Designing a minibinder for a DUF4326 protein

Our target is a DUF4326 domain-containing protein from Mycobacteriaceae. The site is built largely from loops, where arginines lie among aromatic rings and small side chains.

Here is the target: MPERIQRKRTAGWRMPEDTIYVGRPTKWGNPLFVVGGTVCGRPWSAVREQPLRVGVRRVGDEVAYSCHAPAHLAIEHAVDLFRTYCNVERRDYPDEFAKWLTPLRGHDLACWCSLDAPCHADVLLELANG

And here is our starting design, a helical minibinder of 75 residues: NYDEYLIEKYKGFSIEEQVKVLMQIQEELKKEGVDNNKSEEDLKIILKEFNEEFAPQGYSKSEIFVMAIYMLFPQ

Modelled complex:
Amino acid sequence: MPERIQRKRTAGWRMPEDTIYVGRPTKWGNPLFVVGGTVCGRPWSAVREQPLRVGVRRVGDEVAYSCHAPAHLAIEHAVDLFRTYCNVERRDYPDEFAKWLTPLRGHDLACWCSLDAPCHADVLLELANG
Amino acid sequence: NYDEYLIEKYKGFSIEEQVKVLMQIQEELKKEGVDNNKSEEDLKIILKEFNEEFAPQGYSKSEIFVMAIYMLFPQ
């Protein structure tokens, strides 16, 4: 049964064979992310203080969504939004969605999230293998 | 999108330049109370290991670097 694998942040760690990394910036990454307890369409904290976070490609996609919550609830919320995103994509673009998802079928999926925490990879496992 | 912006921004960076960027991010997060505590040598090793793993899969060096940023500095 395909499982979620936590990719470690330490030198020397090796990902198991037949495992696919599904974190950002791969095409399977969650476009919603948590910044300081806020769920955002950007990777990091306040834009002004984090240059790596400023400069969304163009002004029009600077902030697609923002919701402030305690950190543990923000993570759950970001995963719930990812599930909703997938459901909408499957409803409105079923052939493209299937093509996007099919490569993940039968593979363990890796992300950096703790195995004790919700992760968008859990959604991908359910959708790809269910 | 923001992933594409970062990938383009860091296009052409050497491993040494990438390590400096990671050290800067780590220092900025430390000021905000987030401590990652990796040495320059550890970061260089992690970057080399990421390149060994993901370059055969067709990812560019800047794509791999952005993966490392997201993995090392969770949000």
């Amino acid at each position: 049964m395909p499982e979620r694998i936590q990719r470690k942040r330490t030198a020397g760690w090796r990902m198991p064979e037949d495992t696919i990394y599904v974190g950002r910036p791969t095409k399977w990454g969650n476009p919603l992310f948590v910044v300081g307890g806020t769920v955002c369409g950007r990777p990091w904290s306040a834009v002004r203080e984090q240059p790596l976070r400023v400069g969304v490609r163009r002004v029009g996609d600077e902030v697609a969504y923002s919701c402030h919550a305690p950190a543990h609830l923000a993570i759950e919320h970001a995963v719930d939004l990812f599930r909703t995103y997938c459901n909408v994509e499957r409803r409105d673009y079923p052939d493209e969605f299937a093509k996007w998802l099919t490569p993940l079928r039968g593979h363990d999926l890796a992300c950096w999230c703790s195995l004790d925490a919700p992760c968008h990879a859990d959604v991908l496992l359910e959708l790809a293998n269910g | 999108n923001y992933d594409e912006y970062l990938i383009e921004k860091y296009k052409g960076f050497s491993i040494e330049e990438q390590v400096k960027v990671l050290m800067q991010i780590q220092e900025e997060l430390k000021k905000e109370g987030v401590d990652n505590n990796k040495s320059e040598e550890d970061l260089k090793i992690i970057l080399k290991e990421f390149n060994e793993e993901f370059a055969p899969q067709g990812y560019s060096k800047s794509e791999i670097f952005v993966m490392a940023i997201y993995m090392l500095f969770p949000q």

None of these binders has been made or assayed; all structures and binding effects are predictions. A script picks the replacements, always in the binder, and each trial is compared with the best design so far, which we call the reference.

Trial 1. F50M, in helix 3, is predicted to boost binding and becomes the reference. The phenylalanine rests against target R7, whereas methionine only grazes it, and the binder shifts. A flexible side chain may let the helix settle better than a rigid ring does.

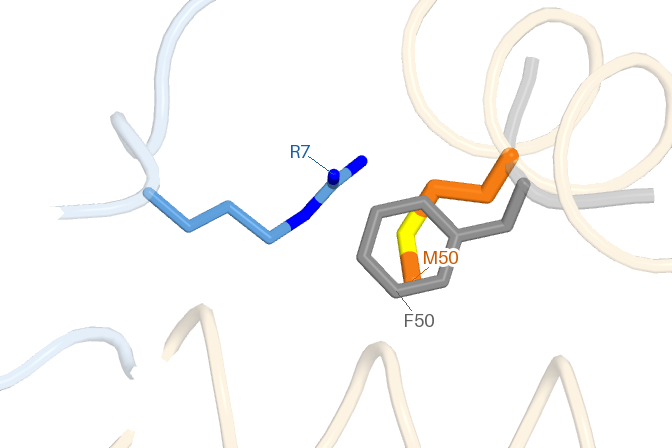
F50M beside target R7, with the old side chain gray, the new one orange and target residues blue. The close-ups each come from a single predicted structure, whose polar contacts are dashed; some don't hold up in repeat predictions, and the text doesn't count them.

Trial 2. With I45K, also in helix 3, the design is predicted to bind more weakly, so isoleucine stays. Both side chains touch target A11, but alanine's methyl group offers nothing to a charge and probably suits a nonpolar partner better.

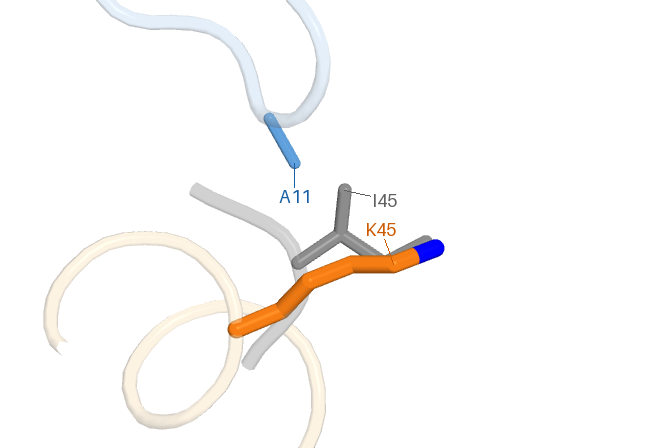
I45K beside target A11.

Trial 3. E16D, in helix 2, leaves predicted binding about the same, and we keep the reference. The pose moves, but neither acid has a lasting partner on the target, which may be why shortening the side chain matters little.

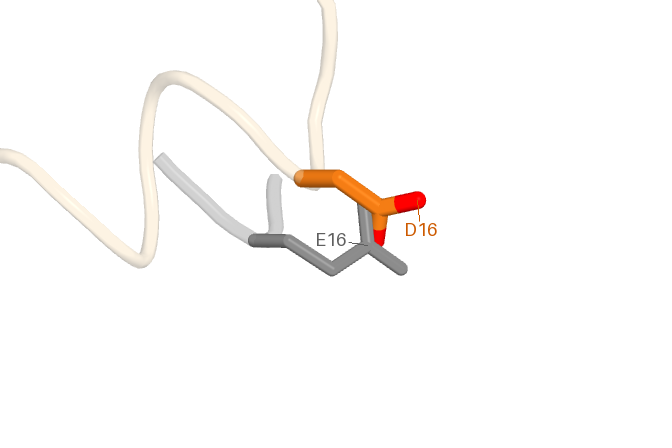
E16D, with no target residue near enough to draw.

Trial 4. Together, I7L in helix 1 and E63Q in helix 4 make the design far less likely to bind, by the model. We keep neither. In the reference, binder I7 leans on target P25 and binder E63 brushes it. The variant cannot be placed reliably, so we have no new contacts to read, and either replacement could be responsible.

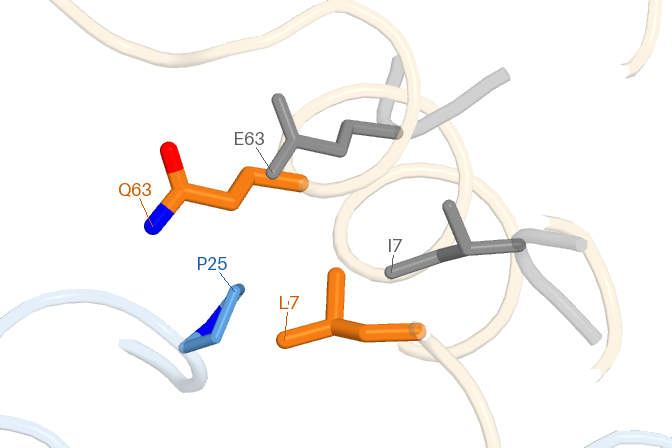
E63Q and I7L near target P25.

Trial 5. F73N, in the loop after helix 4, is predicted to boost binding greatly, giving us a new reference. Neither residue holds on to the target, so the effect looks indirect. As the binder repositions, its K38 meets target R9, its M50 meets target W112, and its M67 backbone hydrogen-bonds to that tryptophan.

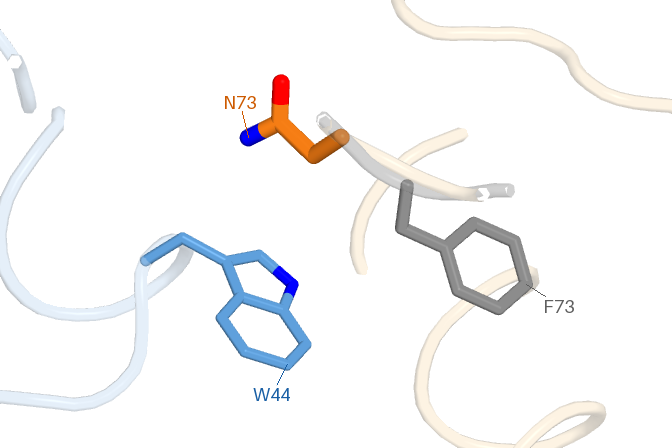
F73N with target W44.

Trial 6. Combine V34I, in a loop, with E63T, in helix 4, and the design is expected to be a stronger binder. Both carry forward. Locally, little changes: binder position 34 still lacks a steady partner, and position 63 still skims target P25. Elsewhere, binder Y2 gains a hydrogen bond to target R57 and a backbone pairing with target R58. Binder Y70 reaches target F33, while binder D3 leaves target R24. The new contacts plausibly explain the gain, but we cannot credit either replacement alone.

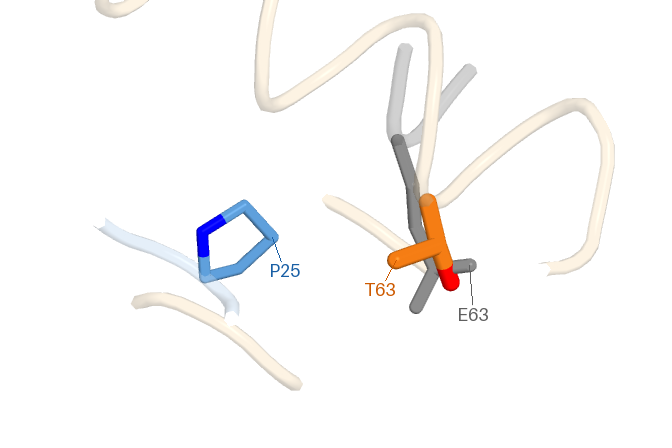
E63T near target P25.

Trial 7. F54I, in helix 3, is far inferior by the score and is dropped. The phenylalanine lies against target R7 and Y21; isoleucine holds neither, and the shifted binder loses Y2's contacts with target F33 and R57. A broad aromatic face probably fits arginine and tyrosine better than a short, branched chain.

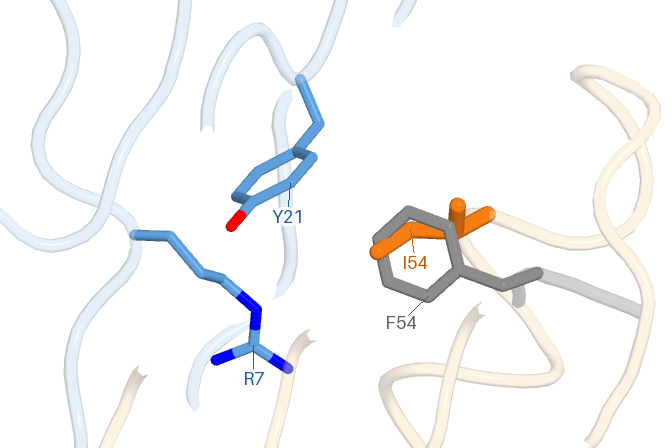
F54I beside target R7 and Y21.

Trial 8. E53Q in helix 3 and Y59W in the following loop are together predicted to diminish binding sharply, so the reference stands. Neutral glutamine reduces a salt bridge with target R7 to a hydrogen bond. Tryptophan keeps the contact with target T26 and adds target Y21, but the pose changes and binder Y2 loses both hydrogen bonds. The added packing apparently cannot cover those losses.

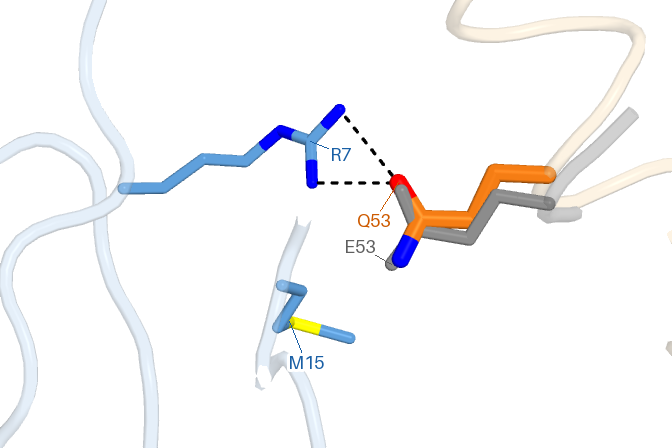
E53Q with target R7 and M15.

Trial 9. F54I returns alongside Q75A, at the binder's C terminus, and the design is expected to be a much weaker binder. We discard it. Isoleucine again gives up target R7 and Y21, merely brushing target M15. Alanine still touches target V34, but loses glutamine's backbone hydrogen bond to it and the contact with target I75. Since F54I is already costly alone, the share of Q75A is unclear.

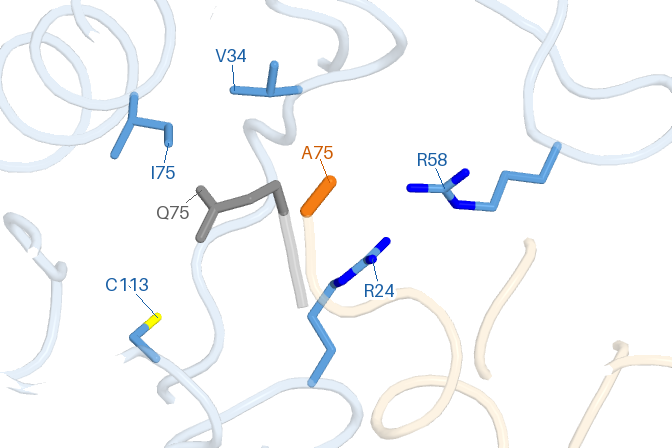
Q75A with target R24, V34, R58, I75 and C113.

Trial 10. After E32R, in helix 2, the design is less likely to bind, by the model, and glutamate stays. Glutamate sits against target P43, with a backbone hydrogen bond to target S45. Arginine keeps neither contact; its length or opposite charge may be what moves the binder.

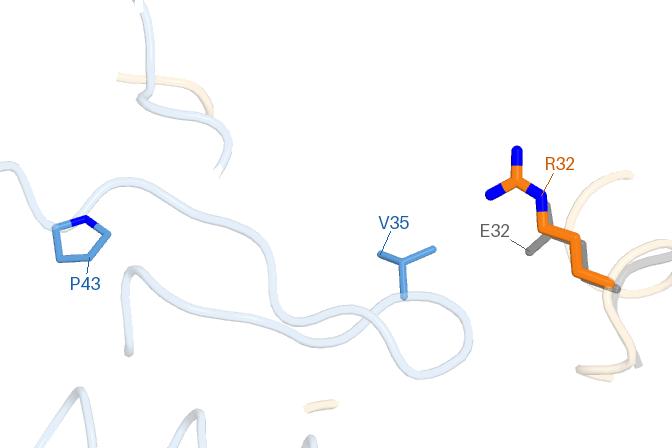
E32R near target V35 and P43.

Trial 11. Carrying Y2F in helix 1 and Y59M in a loop, the design is predicted to bind far more weakly and is set aside. Binder Y2 nestles among target F33, R57, R58 and G60, while phenylalanine, lacking the hydroxyl, touches only target E62. Methionine, meanwhile, lets go of target T26. Either loss could matter.

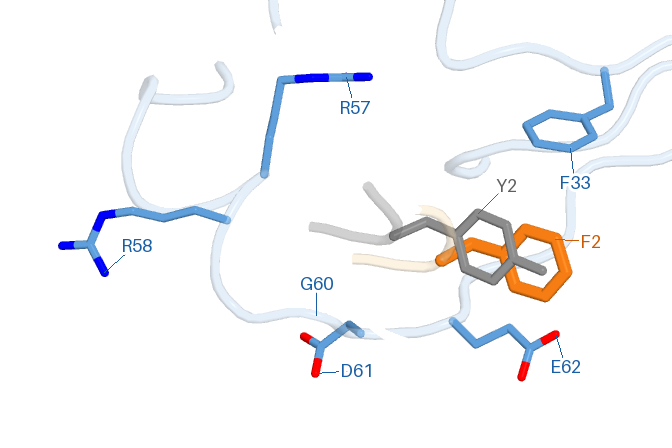
Y2F with target F33, R57, R58, G60, D61 and E62.

Trial 12. The pair E49T and Y70F, in helices 3 and 4, is inferior by the score, leaving the reference in place. The shorter threonine trades glutamate's contact with target A11 and hydrogen bond to the target G12 backbone for a contact with target R14. The ring at binder position 70 keeps target R24 but swaps target F33 for P25. Both replacements alter hydrogen-bonding groups, perhaps explaining the shifted pose.

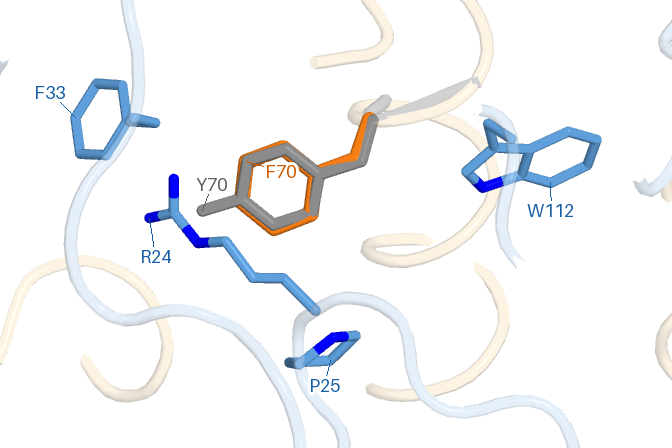
Y70F with target R24, P25, F33 and W112.

Trial 13. E53K, in helix 3, is predicted to diminish binding greatly, so we retain glutamate. The salt bridge to target R7 disappears, and lysine lies against target M15 instead. This replacement comes alone, making it our clearest evidence that the arginine prefers a negative partner.

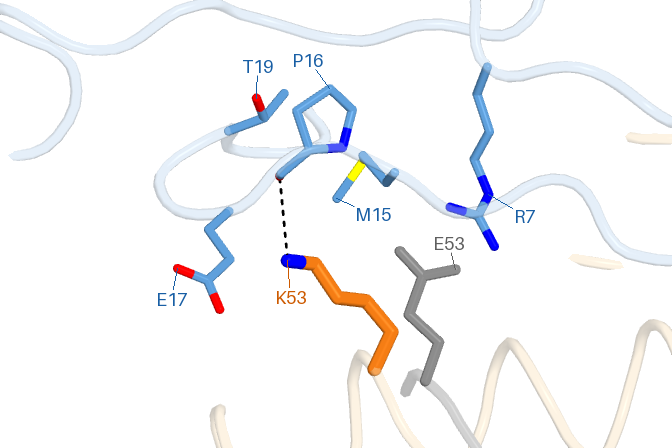
E53K with target R7, M15, P16, E17 and T19.

Trial 14. Y5K in helix 1, with F54L in helix 3, yields a design much less likely to bind, by the model. Neither is kept. Binder Y5 covers target V59 and G60, and binder F54 covers target R7 and Y21, but their replacements find no stable partners. Leucine's lost contacts echo isoleucine's, suggesting that position 54 needs more than hydrophobicity, although Y5K may share the blame.

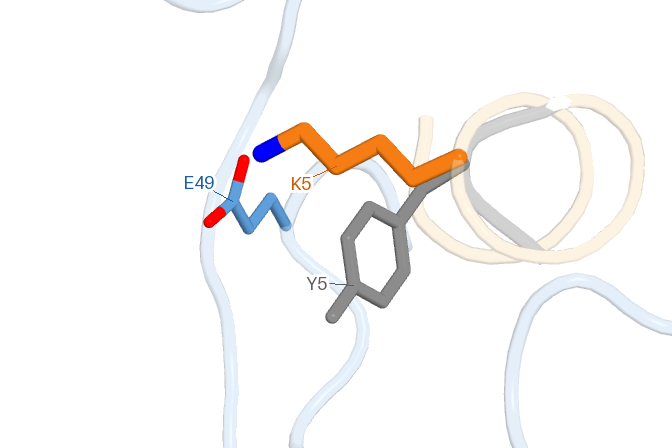
Y5K with target E49, the old binder laid onto the new pose.

Trial 15. M67F, in helix 4, is far inferior by the score, and methionine remains. The ring preserves contacts with target Y21 and P25 and adds target T26. However, binder I7 loses target P25 and binder Y59 loses target T26, so the extra bulk seems to displace its neighbors.

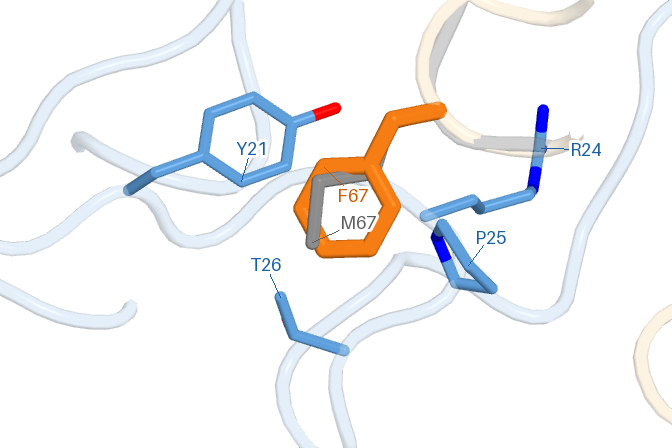
M67F with target Y21, R24, P25 and T26.

Trial 16. With N1H and Y2L, where helix 1 begins, the design is predicted to bind far more weakly, and the reference holds. Asparagine only grazes target R58; histidine settles on target L52. Leucine keeps target F33 and finds target V54, but forfeits tyrosine's hydrogen bonds to target R57 and R58. That loss is a likely contributor, though the pair leaves it unproven.

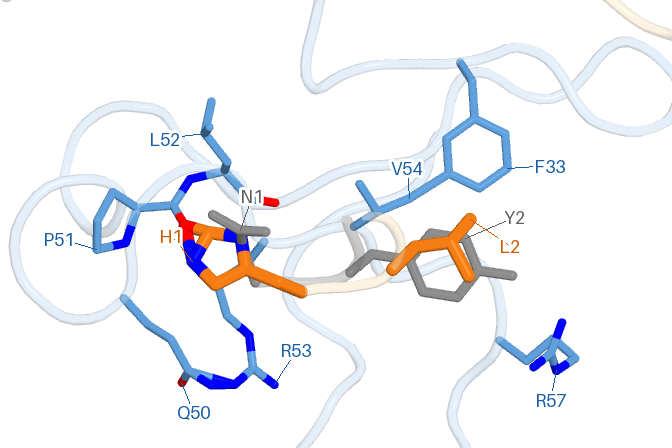
Y2L and N1H with target residues including F33, L52, V54 and R57.

The best design, then, comes from trial 6. It carries V34I, F50M, E63T and F73N, has a confidently modelled interface, and is predicted to bind far more tightly than the start.

Its sequence is: NYDEYLIEKYKGFSIEEQVKVLMQIQEELKKEGIDNNKSEEDLKIILKEMNEEFAPQGYSKSTIFVMAIYMLNPQ

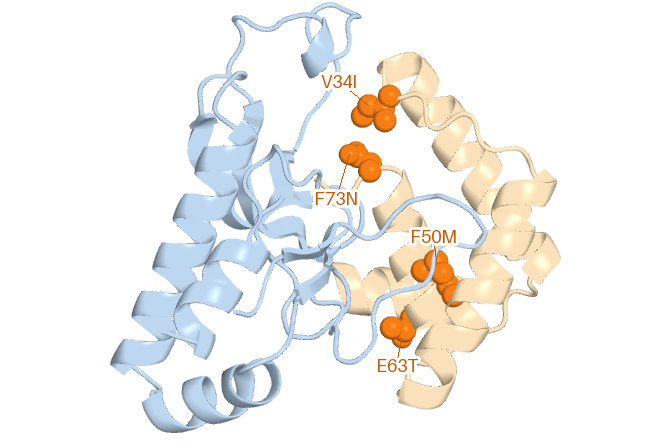
The final complex, with the target pale blue, the binder pale orange and side chains that differ from the start as orange spheres.

So what does this target want? Around target R7 and Y21, the predictions favor an acid at binder position 53 and an aromatic ring at 54. They favor flexible methionines at binder positions 50 and 67, against target W112 and P25 respectively, a nonpolar residue at 45 facing target A11, and glutamate at 32 near target P43.

With less certainty, because the evidence comes from paired replacements, they favor keeping the binder's tyrosines at 2, 5, 59 and 70, along with its E49 and Q75. Watch binder Y2 especially: its hydrogen bonds to the target's R57–R58 strand vanish in many inferior designs, even when it is left unchanged. Positions with little direct contact count too, with binder N73 and the I34 and T63 pair preferred. The predictions argue against positive charges at binder positions 32, 45 and 53, an aliphatic side chain at 54, and phenylalanine at 50, 67 or 73.